# Designing a nanobody against a bacterial HEAT repeat protein

The target is a bacterial HEAT repeat domain-containing protein, possibly a single domain of it.

Target sequence: MRDRYEPESAFVKAIIAEEVPLSGSEWADHNLQRLIELTRDDIVSNRDWAAFLLAQEDADTPAVRDALLHAASDREAIVRAEAVLGLAKRDALLA

Starting nanobody: EVQLVESGGGTVQPGGSLRLSCEVSGTIFSIYAMGWDRQAPGKQRELVATIFRIGTTAYADSVKGRFAISRDKDKNTVYLEMNNLKPEDTAVYYCDVEEVDLETRARYKSWGQGTQVTVSS

Folding the sequences together gives this model.
């Protein structure tokens, strides 16, 4: 009845487990860029999770916002939903 | 355990309307989103509409402008108003809920038993 929803990407699983940092070093900046690139991955669960994780990231950089804007036009409605939520949360925080 | 009780399905003529309801109980973690998926015979399950806790909504392209999702703020009840129904809307419609464990970021999905919607000429 209650199913754990997981991405197919081992990299994304490692981010969820906090084994891969997204801020605080050049390595972390590279990881954040890799996560941004996954918003364009062929696999829906990876795009969904990438948008979800980016939406929760504190950094409100042009690159993160651009990734969410692109995901908001995704062909899959579930990915668009995550992106729209992430953009709305950022607007609420800035207001 | 999560319980999802769907109602409101049935058979209608093309152009008709139906309103689906779903009451959700027994959640353990934060409710992140509530919504509706559907599955037509021989097709993959697809998202129809989602409403997030803060009120943001999303729709499949095939139903935009015809379907409206809403929720009762005081109950964990989600509604789907379906207007201008077409034969291609025929499917089993599943109420769903997504929970998030805020500490671990774990995401969980739960679905109801489904309610049949049939649009026939």
């Amino acid at each position: 009845m209650r199913d754990r929803y997981e991405p197919e990407s081992a990299f994304v699983k490692a981010i969820i487990a906090e084994e891969v940092p997204l801020s605080g070093s050049e390595w972390a900046d590279h990881n954040l860029q890799r996560l941004i690139e996954l918003t364009r991955d062929d696999i829906v669960s990876n795009r969904d999770w990438a948008a979800f994780l980016l939406a929760q990231e504190d950094a409100d950089t042009p690159a993160v916002r651009d990734a969410l804007l692109h995901a908001a036009s995704d062909r899959e409605a579930i990915v668009r939903a995550e992106a729209v939520l992430g953009l709305a949360k950022r607007d609420a925080l800035l207001a | 355990e999560v319980q999802l009780v769907e109602s409101g399905g049935g058979t209608v003529q093309p152009g008709g309307s139906l309103r689906l309801s779903c009451e959700v109980s027994g959640t353990i973690f934060s409710i992140y989103a509530m919504g509706w998926d559907r599955q037509a015979p021989g097709k993959q399950r697809e998202l129809v509409a989602t409403i997030f806790r803060i009120g943001t909504t999303a729709y499949a392209d095939s139903v935009k402008g015809r379907f409206a999702i809403s929720r009762d703020k005081d109950k964990n009840t989600v509604y789907l108003e379906m207007n201008n129904l077409k034969p291609e809307d025929t499917a089993v419609y599943y109420c769903d809920v997504e929970e998030v464990d805020l500490e671990t970021r774990a995401r969980y999905k739960s679905w109801g038993q489904g309610t049949q919607v049939t649009v026939s000429s």

The site combined the target's N-terminal strand (M1 to R4) and adjoining Y5 with a helical surface. There, nonpolar W49, F52, I78, A81, V84 and L85 lay among charged D48, R80 and E82. The starting binder's CDR3 ran along the strand and reached the helices, while its CDR2 rested on target A81 and L85.

All structures and changes in binding were computed, not measured. Each variant was compared with the parent, the best design up to that point. Numbering is sequential along each chain, and mutations always refer to the binder.

## 1. T56F

T56F, in CDR2, left predicted affinity about the same. Threonine had only grazed target V84 and L85, whereas phenylalanine packed against both and against A88. However, binder Y32 lost its packing on target L85, and binder A58 on target A81, perhaps cancelling the gain. The parent was kept.

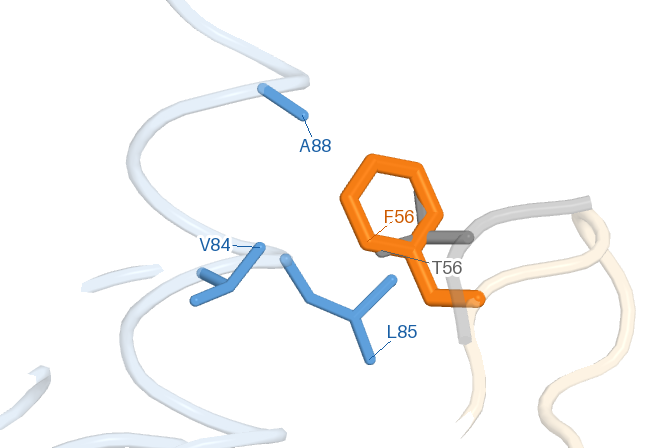
T56F beside target V84, L85 and A88, with the old side chain in gray, the new one in orange and target residues in blue. Each close-up shows one of several predicted models, with close polar atoms joined by dashes; the discussion ignores those that don't recur across predictions.

## 2. D101Y

D101Y, in CDR3, was expected to enhance affinity. Aspartate had made no steady contact, and tyrosine only brushed target R2. Elsewhere, binder R105 gained packing on target I16, binder S110 did so on target R2, and binder W111 formed a backbone hydrogen bond with target M1, although binder I28 left R2. The benefit may have been indirect, through a better-seated CDR3. This variant became the parent.

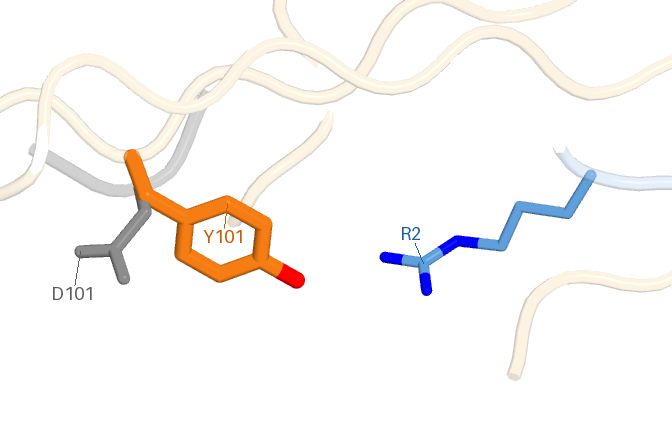
D101Y with target R2.

## 3. F52V

With F52V, in CDR2, predicted affinity was essentially unchanged. Phenylalanine had packed on target A81 and L85, while the smaller valine scarcely reached A81. Binder T56 and A58 settled against target V84 and A77, respectively, which may have compensated. The mutation was not retained.

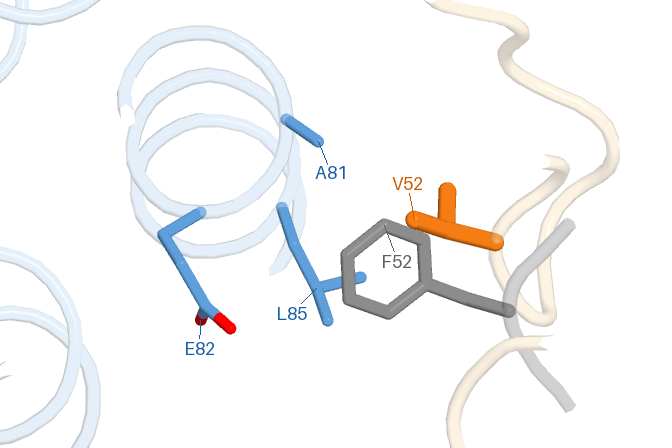
Binder F52V with target A81, E82 and L85.

## 4. Y32I, E98R and L102P

The combination of Y32I in CDR1 with E98R and L102P in CDR3 was disfavored by the calculation. In the parent, Y32 had packed on target F52 and L85 and hydrogen-bonded to target E82. Binder E98 had sat near the like-charged E82, and binder L102 against target Q56. The variant could not be placed reliably on the target, so no single mutation could be blamed. The parent stayed.

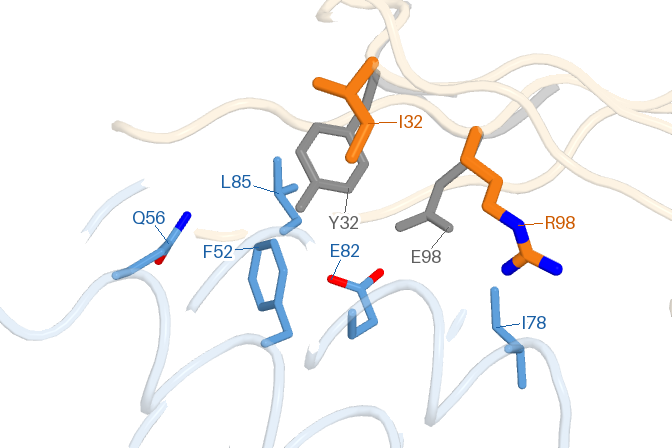
Y32I and E98R with target F52, Q56, I78, E82 and L85.

## 5. T56I, A106M and S110K

Together, T56I in CDR2 and A106M and S110K in CDR3 lowered predicted affinity. Binder T56 had lightly touched target V84 and L85, binder A106 had grazed target R4, and binder S110 had packed on target R2. Lysine beside that arginine might have been repelled, but the modelled complex was too uncertain to separate the three effects. None was kept.

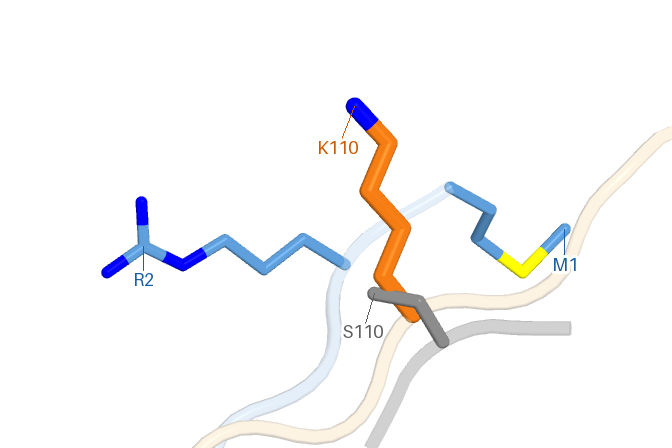
S110K near target M1 and R2.

## 6. Y32I, E98R and V100N

The variant carrying Y32I, E98R and V100N was predicted to bind far more tightly. Binder I32 still packed on target L85 but gave up the tyrosine's contacts with target F52 and E82. In CDR3, N100 preserved the valine's packing on target F52 and added a hydrogen bond to E82. Binder R98 only skimmed target Y5 and I78, but the substitution removed a negative charge from beside E82. Plausibly, that acidic residue now had more suitable neighbors.

The binder also shifted. Its F52 moved off target L85 and onto A77 and I78, which framework L47 vacated, and its I54 gained target A81. Variant 4 shared two of these mutations, suggesting that N100 helped, that P102 had hurt, or both. All three mutations were carried forward.

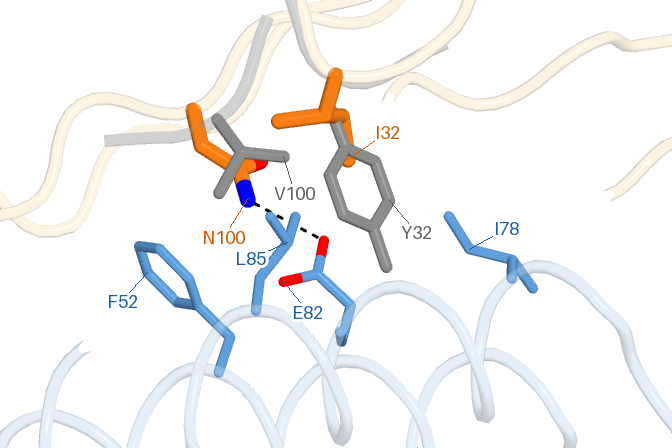
Y32I and V100N with target F52, I78, E82 and L85, with the old binder laid onto the new pose.

## 7. T104Y

T104Y, in CDR3, was expected to reduce affinity. Threonine and tyrosine alike made only glancing contact with target R4, so the contacts did not explain the loss. The parent was unchanged.

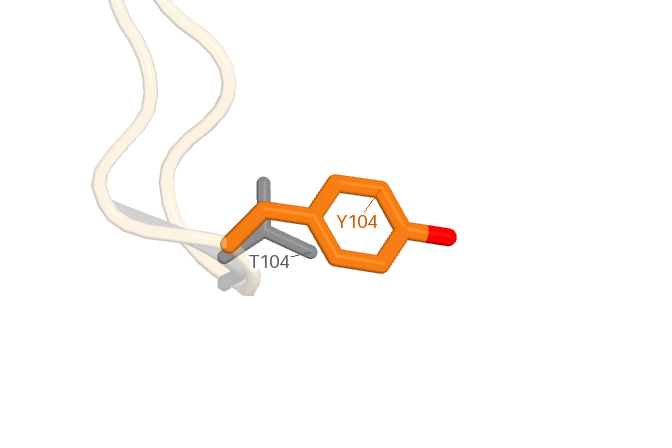
T104Y, with no target residue close enough to be drawn.

## 8. I54V

The calculation was about neutral toward I54V, in CDR2. Both side chains packed on target A81, V84 and L85, so this nonpolar patch apparently did not need isoleucine's extra carbon. Isoleucine was kept.

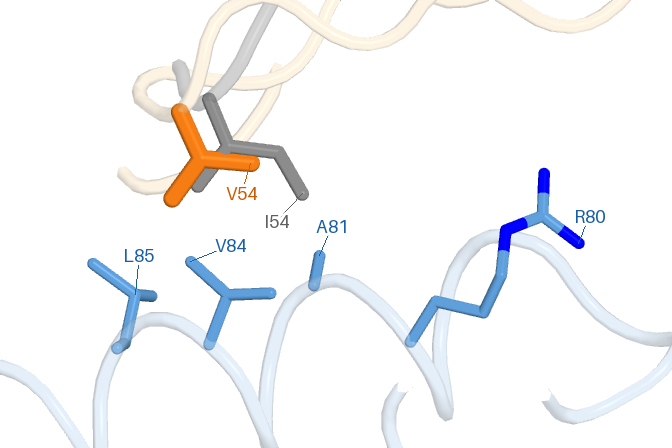
I54V with target R80, A81, V84 and L85.

## 9. R107N

Predicted affinity was far lower with R107N, in CDR3. The arginine had formed salt bridges with target D48 and E82, packed against Y5, W49 and F52, and hydrogen-bonded to Y5 backbone to backbone. No dependable arrangement of the complex emerged with asparagine. Short and neutral, it presumably could neither span the aromatic surface nor balance the acids. Arginine stayed.

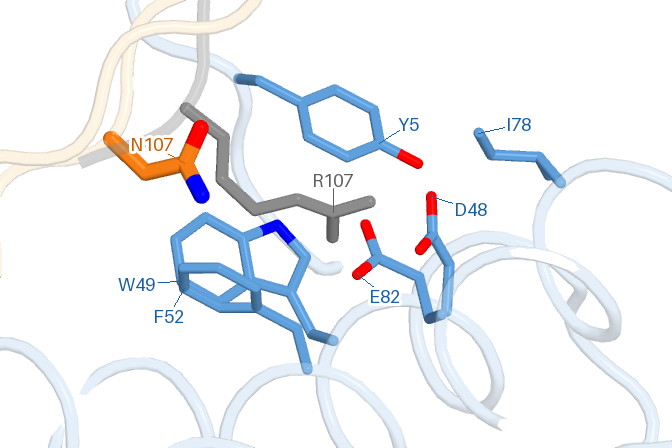
R107N with target Y5, D48, W49, F52, I78 and E82.

## 10. E99D

E99D, in CDR3, was strongly disfavored by the calculation. Glutamate had formed a salt bridge with target R2, whereas aspartate had no stable contact. Binder I32 gained packing on target A81 and E82, but binder L102 lost target Q56 and K89. With the charge conserved, the likely problem was reach, since aspartate is one methylene shorter. The mutation was dropped.

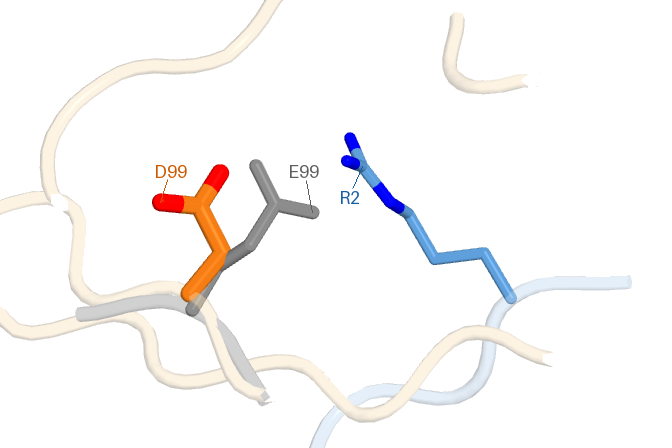
E99D with target R2.

## 11. A106W

The CDR3 variant A106W was predicted to bind much more weakly. Alanine had sat just within reach of target R4 and F52, and with tryptophan the binder's placement became uncertain. A bulky ring next to binder R107 may have crowded the loop out of position, so sparse contacts need not have meant spare room. Alanine was retained.

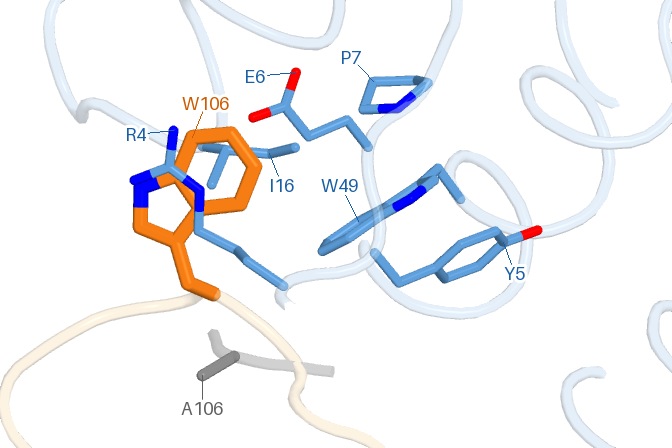
A106W with target R4, Y5, E6, P7, I16 and W49.

## 12. T104F

T104F gave a lower predicted affinity. The threonine's faint contact with target R4 disappeared, and phenylalanine found no steady partner. Both aromatic residues tried here had now been disfavored, possibly through an effect on loop shape, though the contacts offered little explanation. The parent stood.

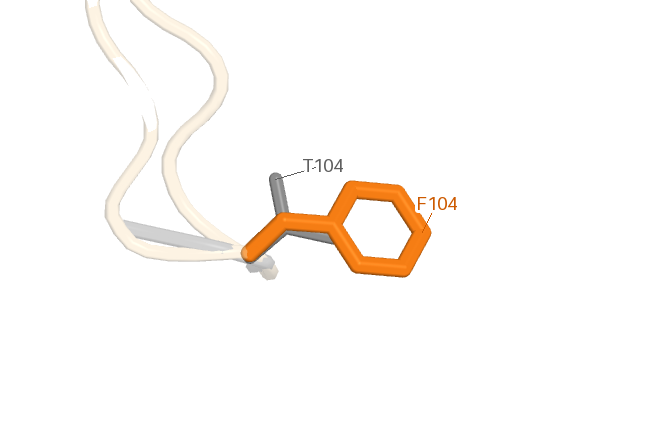
T104F, with no target residue near enough to be shown.

## 13. T56L

T56L was favored by the calculation. In this parent, threonine lay at the edge of target A77 and R80. Leucine packed against R80, and binder R98 gained packing on target I78. An arginine's aliphatic stem can support a nonpolar side chain, which may explain the gain. The earlier phenylalanine and isoleucine had been tried when position 56 faced target V84 and L85, so they were not direct comparisons. This variant became the parent.

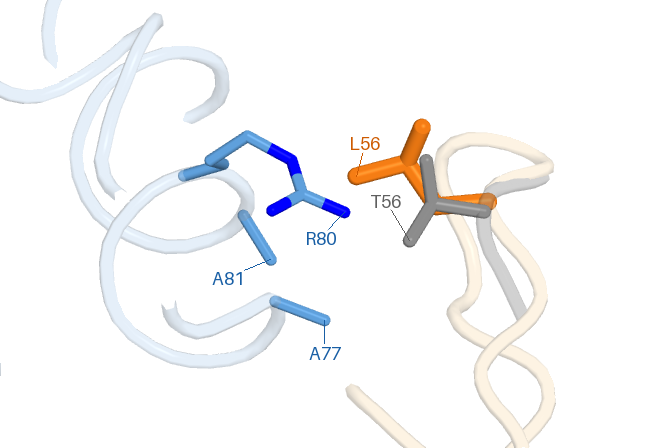
T56L with target A77, R80 and A81.

## 14. R53S

R53S, in CDR2, made no clear difference to predicted affinity. Arginine and serine each made only marginal contact with target L85, suggesting that this side chain contributed little. The parent was kept.

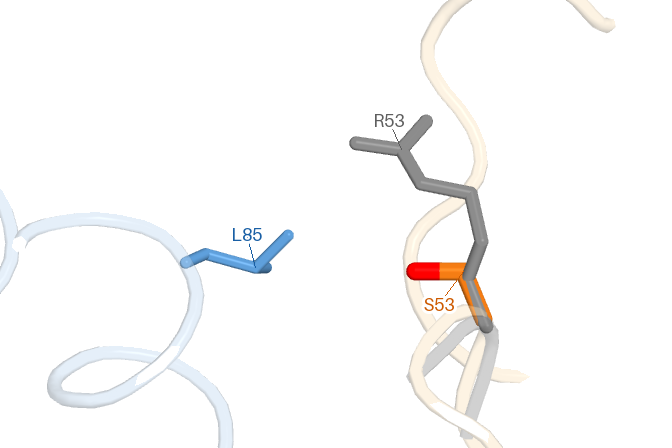
R53S with target L85.

## 15. F52N, E99F and R107V

Combining F52N, E99F and R107V was expected to reduce affinity sharply. Binder F52 had covered target A77, I78 and A81. Binder E99 had paired with target R2, and binder R107 with target D48 and E82. The variant had no trustworthy bound structure. Losing those salt bridges was a plausible cause, consistent with variants 9 and 10, but the individual effects were not resolved. All three were discarded.

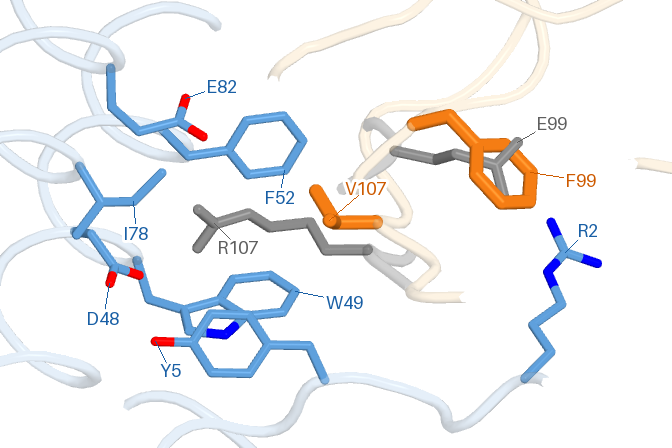
R107V and E99F with target R2, Y5, D48, W49, F52, I78 and E82, with the variant laid onto the earlier design's pose.

## 16. Y101T

With Y101T, the binder was predicted to bind more weakly. In this parent the tyrosine hydrogen-bonded to target R2, while threonine made no lasting contact. Like the original aspartate, it was probably too short to engage the target from here. Tyrosine was retained.

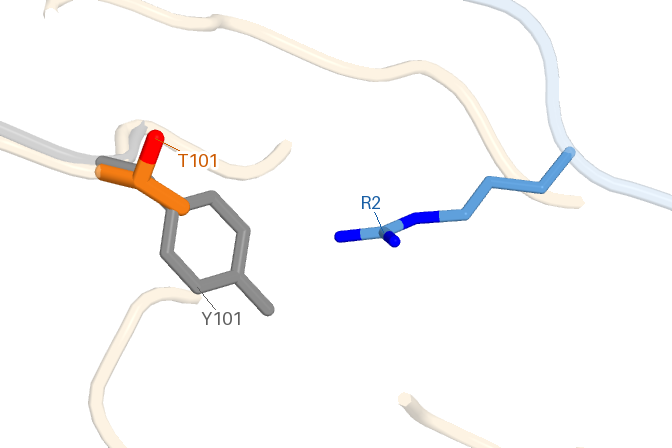
Y101T with target R2.

## The final design and what the target favors

The best design was variant 13, carrying Y32I, T56L, E98R, V100N and D101Y. Its predicted affinity was far higher than that of the starting nanobody, and its interface was modelled with confidence.

Final sequence: EVQLVESGGGTVQPGGSLRLSCEVSGTIFSIIAMGWDRQAPGKQRELVATIFRIGLTAYADSVKGRFAISRDKDKNTVYLEMNNLKPEDTAVYYCDVRENYLETRARYKSWGQGTQVTVSS

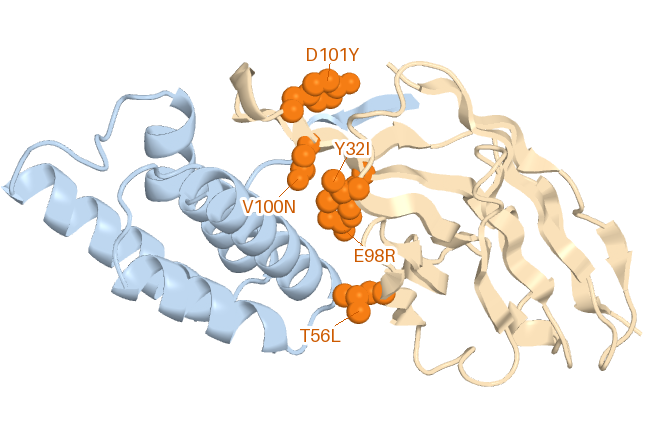
The final complex, with the target in pale blue, the binder in pale orange and side chains that differ from the start as orange spheres.

The predictions favored an interface carried by CDR3. Binder position 107 called for arginine, long enough to lie along the target's aromatic residues and pair with D48 and E82. Target R2 was best served by glutamate at binder position 99 and tyrosine at 101. Backbone hydrogen bonds from binder R107, K109 and W111 to target Y5, D3 and M1 held the target's N-terminal segment. Around target E82, binder I32, R98 and N100 were favored as a set, providing a hydrogen bond and removing a like charge.

On the helices, the predictions favored nonpolar packing, with leucine at binder position 56 against target R80 and either isoleucine or valine at 54. Binder position 53 accepted serine, as did 52 valine in an earlier parent. The changes to avoid, by these calculations, were shorter side chains at binder positions 99, 101 and 107, aromatic rings at 104, and tryptophan at 106.